# Nanobody substitutions against a bacterial ASCH domain-containing protein

Target, an ASCH domain-containing protein from Bacteria: MKSRTYTGINIQWPISEEITSGRKTIETRTYALPEKFLNQEMLLIETPGKSQAFKSRIVAIIKFVSSTEYKSKTEFYKDVSKHLVDKNSPWAWKDKKKYGWGVKVIKTFSPPIEFKGKKGIVYTKNISVDHWN

Starting nanobody, numbered sequentially along its chain: DVQLVESGGGLVQPGGSLRLSCAASESLSPFVYMAWYRQGPGEQRELVAVINGNLFQSYADSVKGRFTISRDNAKNMVYLLMSNLRPEDTAVYYCNRLFAGPWGQGTQVTVSS

Backbone model:
């Protein structure tokens, strides 16, 4: 049994599940991947969103391996098979630039680890996790 | 605009089954996520199940193992097969694209003895 401390990132269900399944290999944001997170193991914290009653839970260890600025709408949608954001998505290309964060899944947790998260934040520091489970 | 019409609701006893249908007015790309939501009396609308055209399916914890979402692209249909129904499943059920609005009329499911 081995315990490590991580920073966690909140991603809403069911988008989190597309990452853990390996189908979504690019996480999209409107800002570049902070350099401190590049190639660092992080926890994927699956959040319920407004339309669900479950509590946040830790579902995986992931690693962001790249940050790419998309220069145009056309360039963004060439990667639709990787980021899974189509033009009808709430995260579609609109009036802000998009960045693609290449993401790899290091380990999944089954069952997920219960986690009491805070609303209104994206990152949670200093989370201790037992790898054995 | 894609129009979505829900049907198939009704009154059913606990332990029973129903199949809900969602008719789309045009074909849906494989990257479009279709979802079933429900809203019980005095409750907020909650996501129940989601499917895309590339074999992704996911379910709320409360319905896993009892509900099955499916999609028939040739007929532009999305279905929700509900089995082993419980009184807690009583709600108006809505079909929509994931995280989209506006909402249709929905279809009422009532589970009561």
């Amino acid at each position: 049994m081995k315990s490590r401390t991580y920073t966690g990132i909140n991603i809403q269900w069911p988008i989190s599940e597309e990452i853990t399944s390996g189908r979504k290999t690019i996480e999209t944001r409107t800002y570049a991947l902070p350099e401190k997170f590049l190639n660092q193991e992080m926890l994927l914290i699956e959040t319920p969103g407004k339309s669900q009653a479950f509590k946040s839970r830790i579902v995986a260890i992931i690693k962001f391996v790249s940050s790419t600025e998309y220069k145009s709408k056309t360039e963004f949608y060439k990667d639709v098979s990787k980021h899974l954001v189509d033009k009808n998505s709430p995260w579609a290309w609109k009036d802000k630039k998009k960045y693609g964060w290449g993401v790899k899944v290091i380990k999944t947790f089954s069952p997920p680890i219960e986690f009491k998260g805070k609303k209104g934040i994206v990152y949670t520091k200093n989370i201790s996790v037992d790898h054995w489970n | 605009d894609v129009q979505l019409v829900e049907s198939g609701g009704g009154l059913v006893q606990p332990g029973g089954s129903l199949r809900l249908s969602c008719a789309a007015s045009e074909s849906l790309s494989p990257f479009v996520y279709m979802a079933w939501y429900r809203q019980g009396p005095g409750e907020q609308r909650e996501l129940v199940a989601v499917i895309n055209g590339n074999l992704f399916q996911s379910y709320a914890d409360s319905v896993k193992g009892r509900f099955t979402i499916s999609r028939d692209n040739a007929k532009n249909m999305v279905y929700l097969l509900m089995s082993n129904l419980r009184p807690e499943d009583t709600a108006v059920y809505y079909c929509n694209r994931l995280f989209a609005g506006p909402w249709g009329q929905g279809t009422q499911v009532t589970v009561s003895s």

All structures and outcomes here were computed from predicted interfaces, not measured.

## The CDR3 and CDR2 contacts

As for L98D with F99I, both in CDR3, the binder ended up binding far worse in the prediction. In the starting design, binder Leu98 had rested on target Pro14, and binder Phe99 on target Gln12, Pro14, Pro90 and Trp91. The variant could not be placed reliably, so its contacts were unknown. A carboxylate may have suited this largely nonpolar patch poorly, though the two substitutions were not separated.

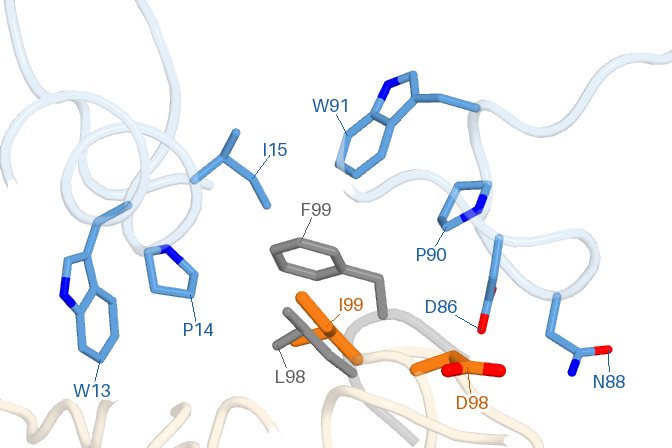
L98D and F99I laid onto the earlier pose, with old side chains gray, new ones orange and target residues, including Pro14, Pro90 and Trp91, blue. Throughout, dashed lines are the polar contacts of just the one model drawn; the text counts only contacts that most of the models share.

Applied to the starting binder, F56H in CDR2 was predicted to benefit binding, and this design became the running best. Phe56 had lain against target Pro14, Glu17 and Glu18, whereas His56 met target Arg23. A smaller, more polar ring plausibly suited these charged surroundings. CDR1 contacts also shifted: binder Val32 gained target Leu84 and Asp86, binder Phe31 traded target Val80 and Ser81 for Asn88, and binder Tyr33 lost its hydrogen bond to target Glu18.

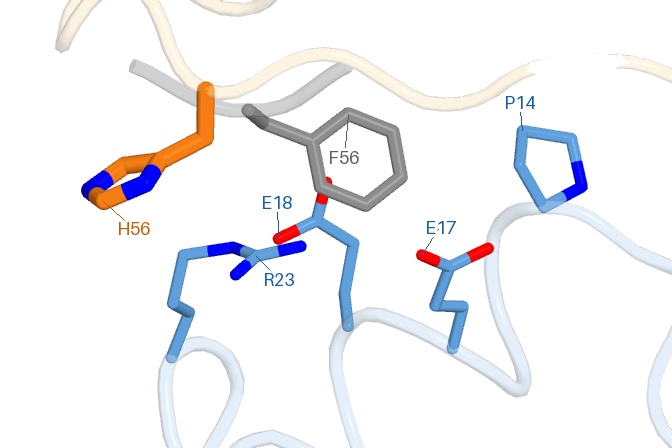
F56H beside target Pro14, Glu17, Glu18 and Arg23.

The S58R variant's predicted engagement with the target faded sharply. Binder Ser58 had hydrogen-bonded to target Glu17. The arginine formed salt bridges with target Glu17 and Glu18 and a hydrogen bond to Ser21, but approached the target's positive Arg23. Binder framework residue Leu47 also lost its backbone hydrogen bonds to target Ser51 and Gln52. Bulk and repulsion may have outweighed the new pairings.

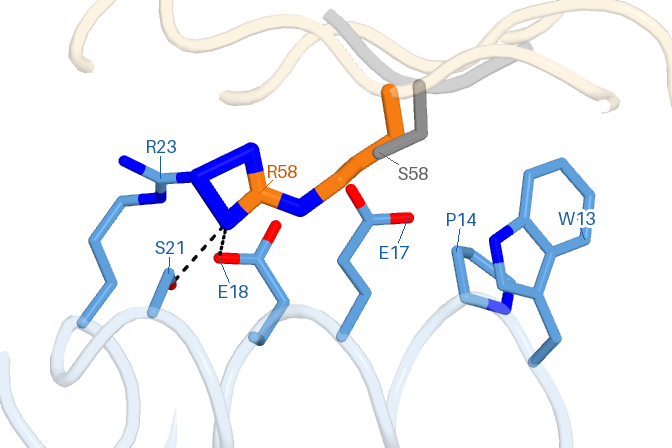
S58R among target Glu17, Glu18, Ser21 and Arg23.

Predicted affinity after N52I and F99T was greatly reduced. In CDR2, Asn52 had only grazed target Glu18 and Arg23, while isoleucine pressed a nonpolar side chain against that glutamate. Binder Thr99 kept target Pro90 but gave up Gln12, Ile15 and Trp91. Among other shifts, binder Tyr33 left target Glu18 and binder Leu47 lost its backbone bonds. Either substitution could have been responsible.

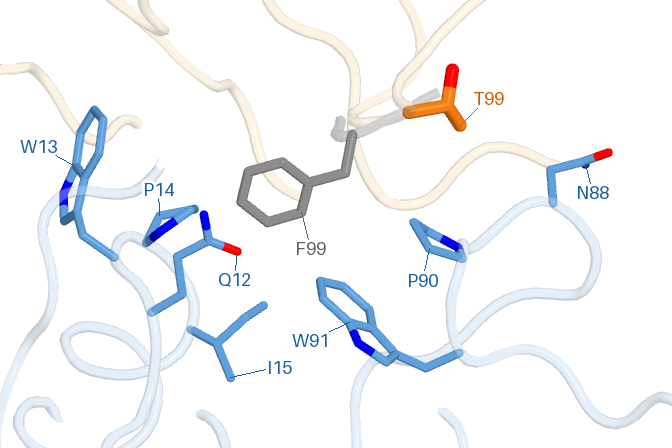
F99T near target Gln12, Ile15, Pro90 and Trp91.

Given S58D and Y59F in CDR2, the variant was expected to fall far short of the running best. Binder Ser58 had bonded to target Glu17, and binder Tyr59 had hardly reached target Trp13. No dependable arrangement of the new complex emerged. Repulsion between the aspartate and target Glu17 was a reasonable but unconfirmed explanation.

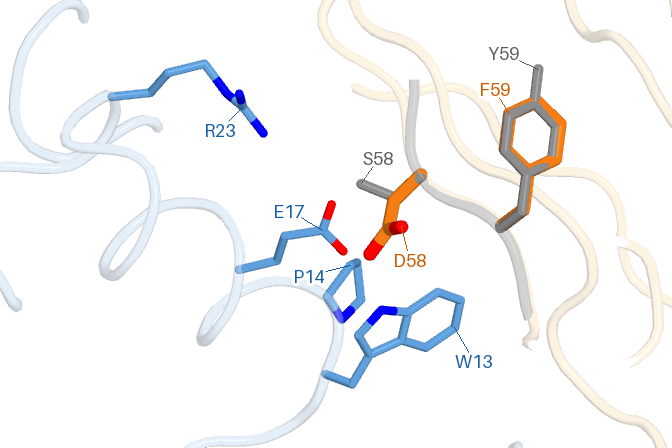
S58D and Y59F superimposed on the earlier pose, near target Trp13 and Glu17.

## CDR1 and the neighbouring loops

V32R with Y33M, both in CDR1, left the nanobody a weaker predicted binder. Arg32 preserved the valine's packing against target Leu84 and Asp86, and its backbone hydrogen bond to Asp86. Binder Tyr33 had spanned target Ile15, Glu18 and Leu84, but methionine reached only Glu18. This suggested that a broad ring helped bridge the two hydrophobic side chains.

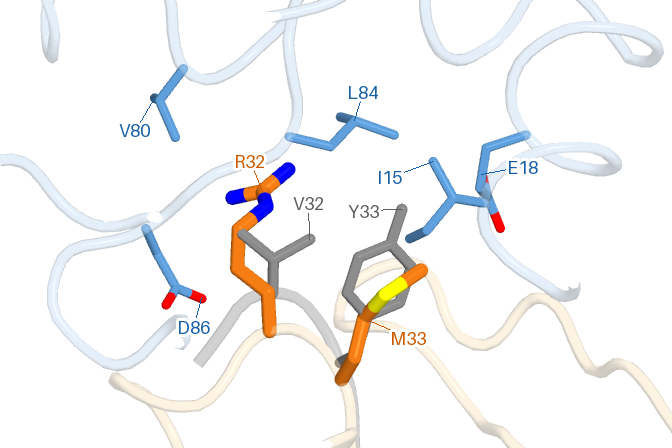
V32R and Y33M facing target Ile15, Glu18, Leu84 and Asp86.

As for Y33F with F99L, the modelled binder ended up binding about as well as before, and the F56H design remained the running best. Binder Phe33 covered target Ile15, Glu18 and Leu84 just as tyrosine had, suggesting that the hydroxyl was dispensable. Binder Leu99 retained only target Trp91, and binder Leu47 lost its bond to target Ser51, at no evident net cost.

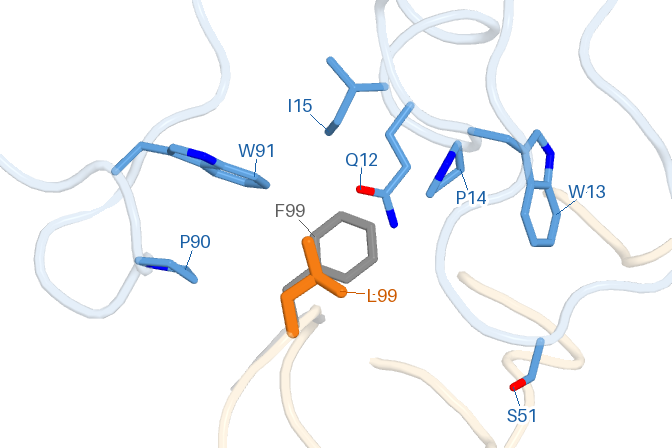
F99L near target Gln12, Ile15, Pro90 and Trp91.

Applied together, S58G and L98F were predicted to be highly detrimental to binding. Glycine removed the binder's hydroxyl and its bond to target Glu17, while Phe98 sat on target Pro14 as leucine had, finding no further partner. Binder His56 gained a hydrogen bond to target Arg23, and binder Leu47 lost its backbone bonds. A looser CDR2 or an oversized ring in CDR3 might have explained the decline.

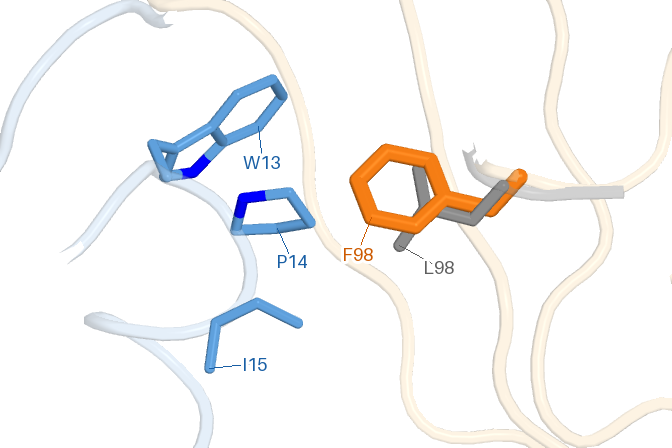
L98F beside target Trp13, Pro14 and Ile15.

With F31V and Y33F, the variant's predicted engagement intensified, and both substitutions joined F56H in the running best. Binder Phe31 had leaned on target Asn88, whereas valine only brushed target Asp86. Binder Phe33 again held target Ile15, Glu18 and Leu84. Binder Leu47 lost its backbone bonds here too, so they appeared inessential. The contacts did not explain the gain.

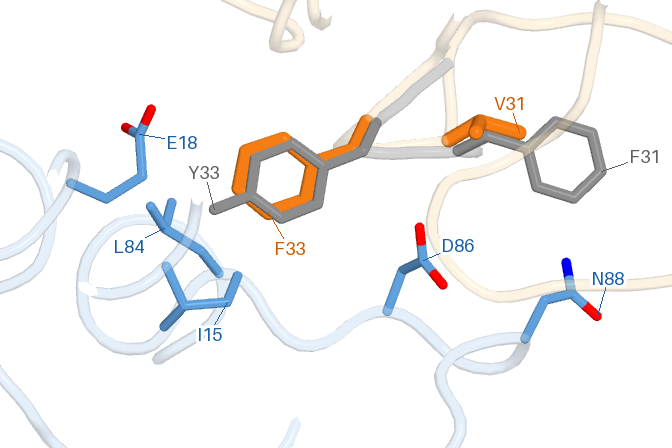
F31V and Y33F with target Ile15, Glu18, Leu84, Asp86 and Asn88.

## Around the target's Pro14, Glu18 and Arg23

Computed affinity after G53N and F99N was essentially unchanged, and the pair was not kept. Binder position 53, in CDR2, made no lasting target contact with either residue. Binder Phe99 had covered target Gln12, Pro14, Ile15, Pro90 and Trp91, while asparagine touched only Pro90. The ring seemed to matter less than its footprint implied, unless G53N compensated.

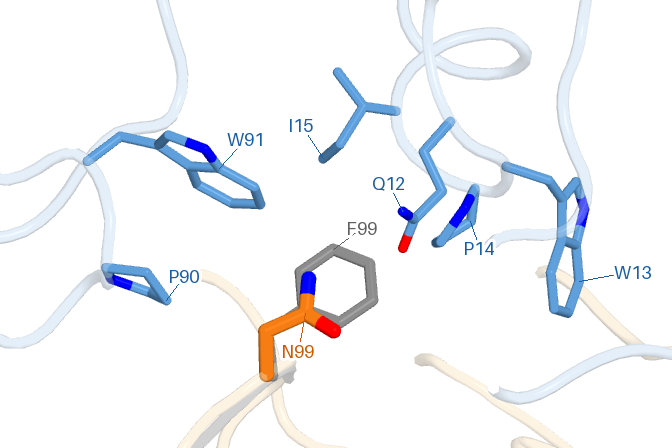
F99N near target Gln12, Pro14, Ile15, Pro90 and Trp91.

Given F33T and N52S, the design was expected to bind far more weakly than the running best. Binder Phe33 had been seated on target Ile15, Glu18 and Leu84, and binder Asn52 by then hydrogen-bonded to that same glutamate. The variant's placement was too uncertain to read. Shortening both side chains may have withdrawn the binder's support from this target helix.

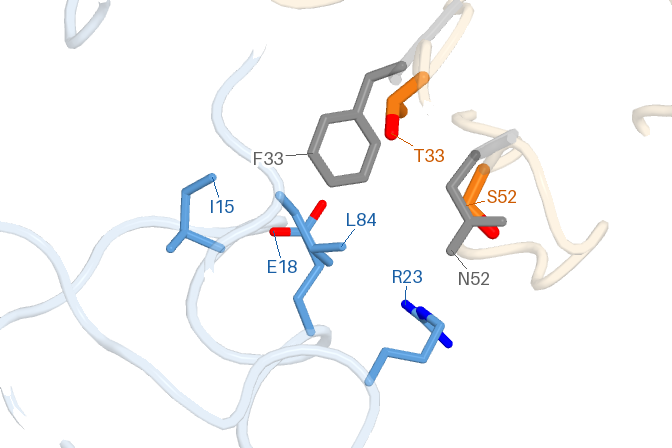
F33T and N52S with target Ile15, Glu18, Arg23 and Leu84.

H56Y with Q57N left the nanobody an about equally good predicted binder, and neither substitution was carried forward. Binder Tyr56 lay against target Arg23 as histidine had, and binder Asn57, like glutamine, only skimmed target Glu17. This fitted the idea that a ring bearing a polar group suited position 56.

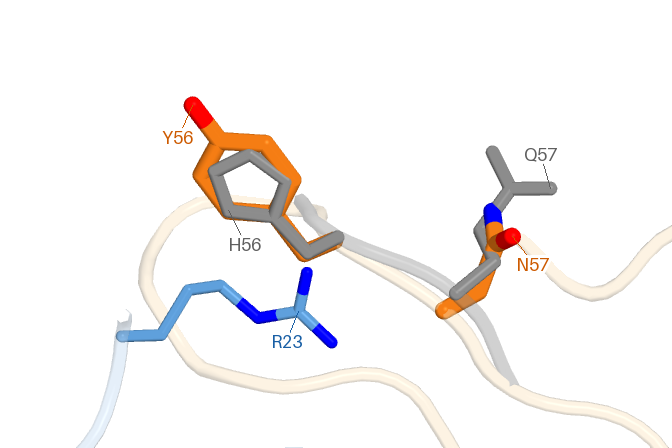
H56Y and Q57N beside target Arg23.

As for L98M, the binder ended up with far worse predicted binding. Methionine kept the leucine's contact with target Pro14 and added Ile15, and binder Leu47 regained its backbone bonds to target Ser51 and Gln52. These added contacts did not account for the loss. Since the substitution came alone, it pointed to a preference for leucine's shorter, branched shape.

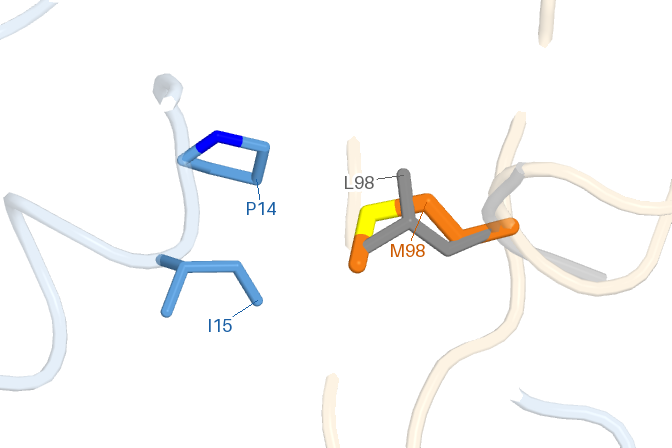
L98M against target Pro14 and Ile15.

## The target's Asp86 loop and the CDR2 edge

Applied to the running best, F33M with R97E was predicted to harm binding severely. Binder Met33 kept target Glu18 but lost Ile15 and Leu84, as methionine had earlier. In CDR3, Glu97 retained the arginine's packing and hydrogen bond with target Asn88 but brought negative charge near target Asp86. Binder Val32 also lost its hold on target Leu84 and Asp86. Repulsion and the missing ring could both have contributed.

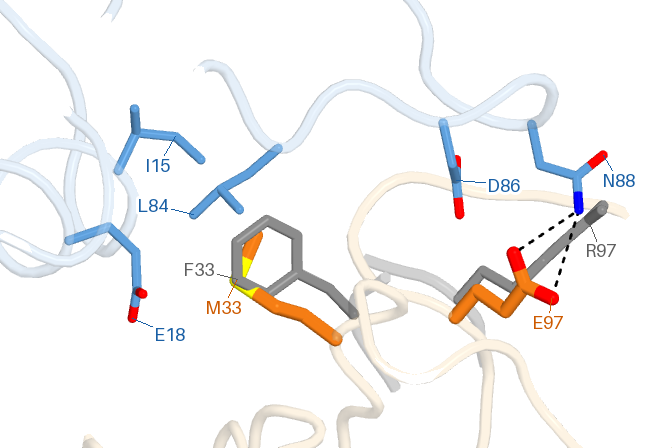
F33M and R97E with target Ile15, Glu18, Leu84, Asp86 and Asn88.

The V32W variant's engagement with the target faded in the model. Like valine, binder Trp32 rested against target Leu84 and Asp86 and made a backbone hydrogen bond to Asp86, so the contacts offered no explanation. Arginine had also found no new partners here, hinting that extra bulk had little to offer.

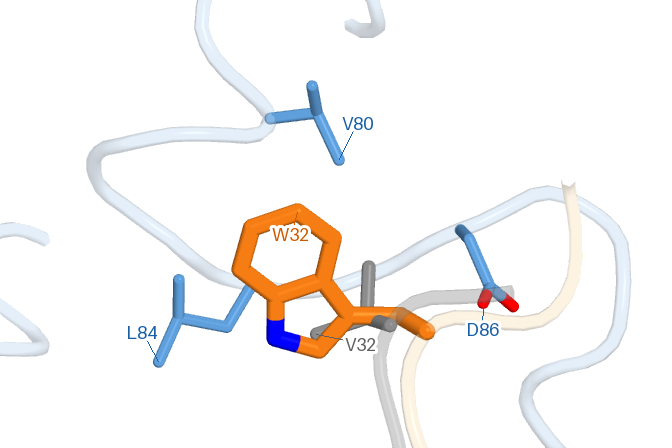
V32W beside target Val80, Leu84 and Asp86.

Predicted affinity after G53N and Q57P was improved, and this design became the running best. Binder position 53 still had no consistent target contact, and binder Pro57, like glutamine, scarcely reached target Glu17. Direct contacts therefore did not explain the gain. Replacing a glycine and introducing a proline might have steadied CDR2, but neither substitution was tested alone.

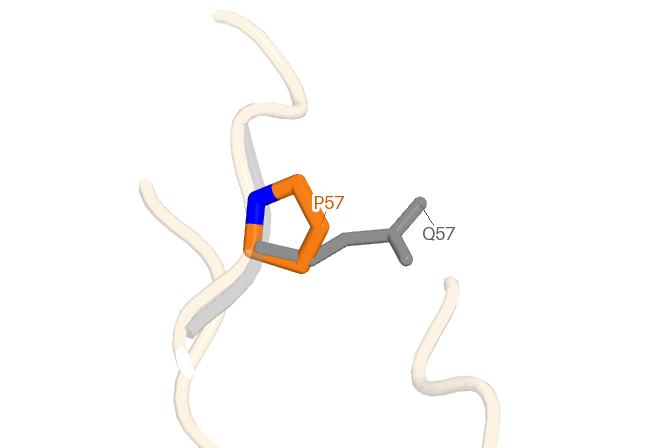
Q57P, with no target residue close enough to be drawn.

## The whole interface

The best design overall carried F31V, Y33F, G53N, F56H and Q57P. It had a confidently modelled interface and was predicted to bind far better than the start.

Final sequence: DVQLVESGGGLVQPGGSLRLSCAASESLSPVVFMAWYRQGPGEQRELVAVINNNLHPSYADSVKGRFTISRDNAKNMVYLLMSNLRPEDTAVYYCNRLFAGPWGQGTQVTVSS

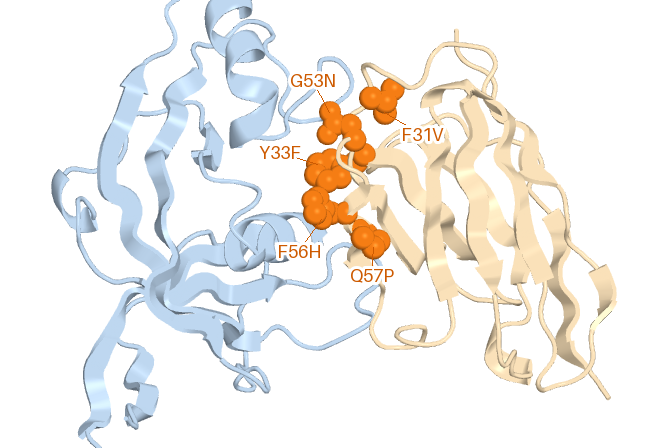
The final complex, with the target pale blue, the binder pale orange and side chains that differ from the start as orange spheres.

The predictions favored closely fitted side chains along the target's Trp13 to Glu18 stretch. The clearest cases were binder Leu98 on target Pro14 and the small, polar binder Ser58 beside target Trp13 and Glu17, since a single substitution at either was very costly. Paired substitutions also supported an aromatic ring at binder position 33, spanning target Ile15 and Leu84, and binder Asn52 as a hydrogen-bond partner for target Glu18. Binder Leu47 and Val50 on target Pro14, and the salt bridge from binder Asp61 to target Arg57, were present but never varied.

Around this core, the predictions favored a polar ring at binder position 56 against target Arg23, a compact binder Val32 on target Leu84 and Asp86, and, less certainly, binder Arg97 at target Asn88. Valine at binder position 31, asparagine at 53 and proline at 57 came in improving pairs despite little target contact. Binder position 99 tolerated leucine or asparagine in the pairs tried.

The changes to avoid, by these predictions, were extra bulk at binder positions 32, 58 and 98, loss of the ring at 33, and probably acidic side chains facing target Pro14, Glu17 or Asp86.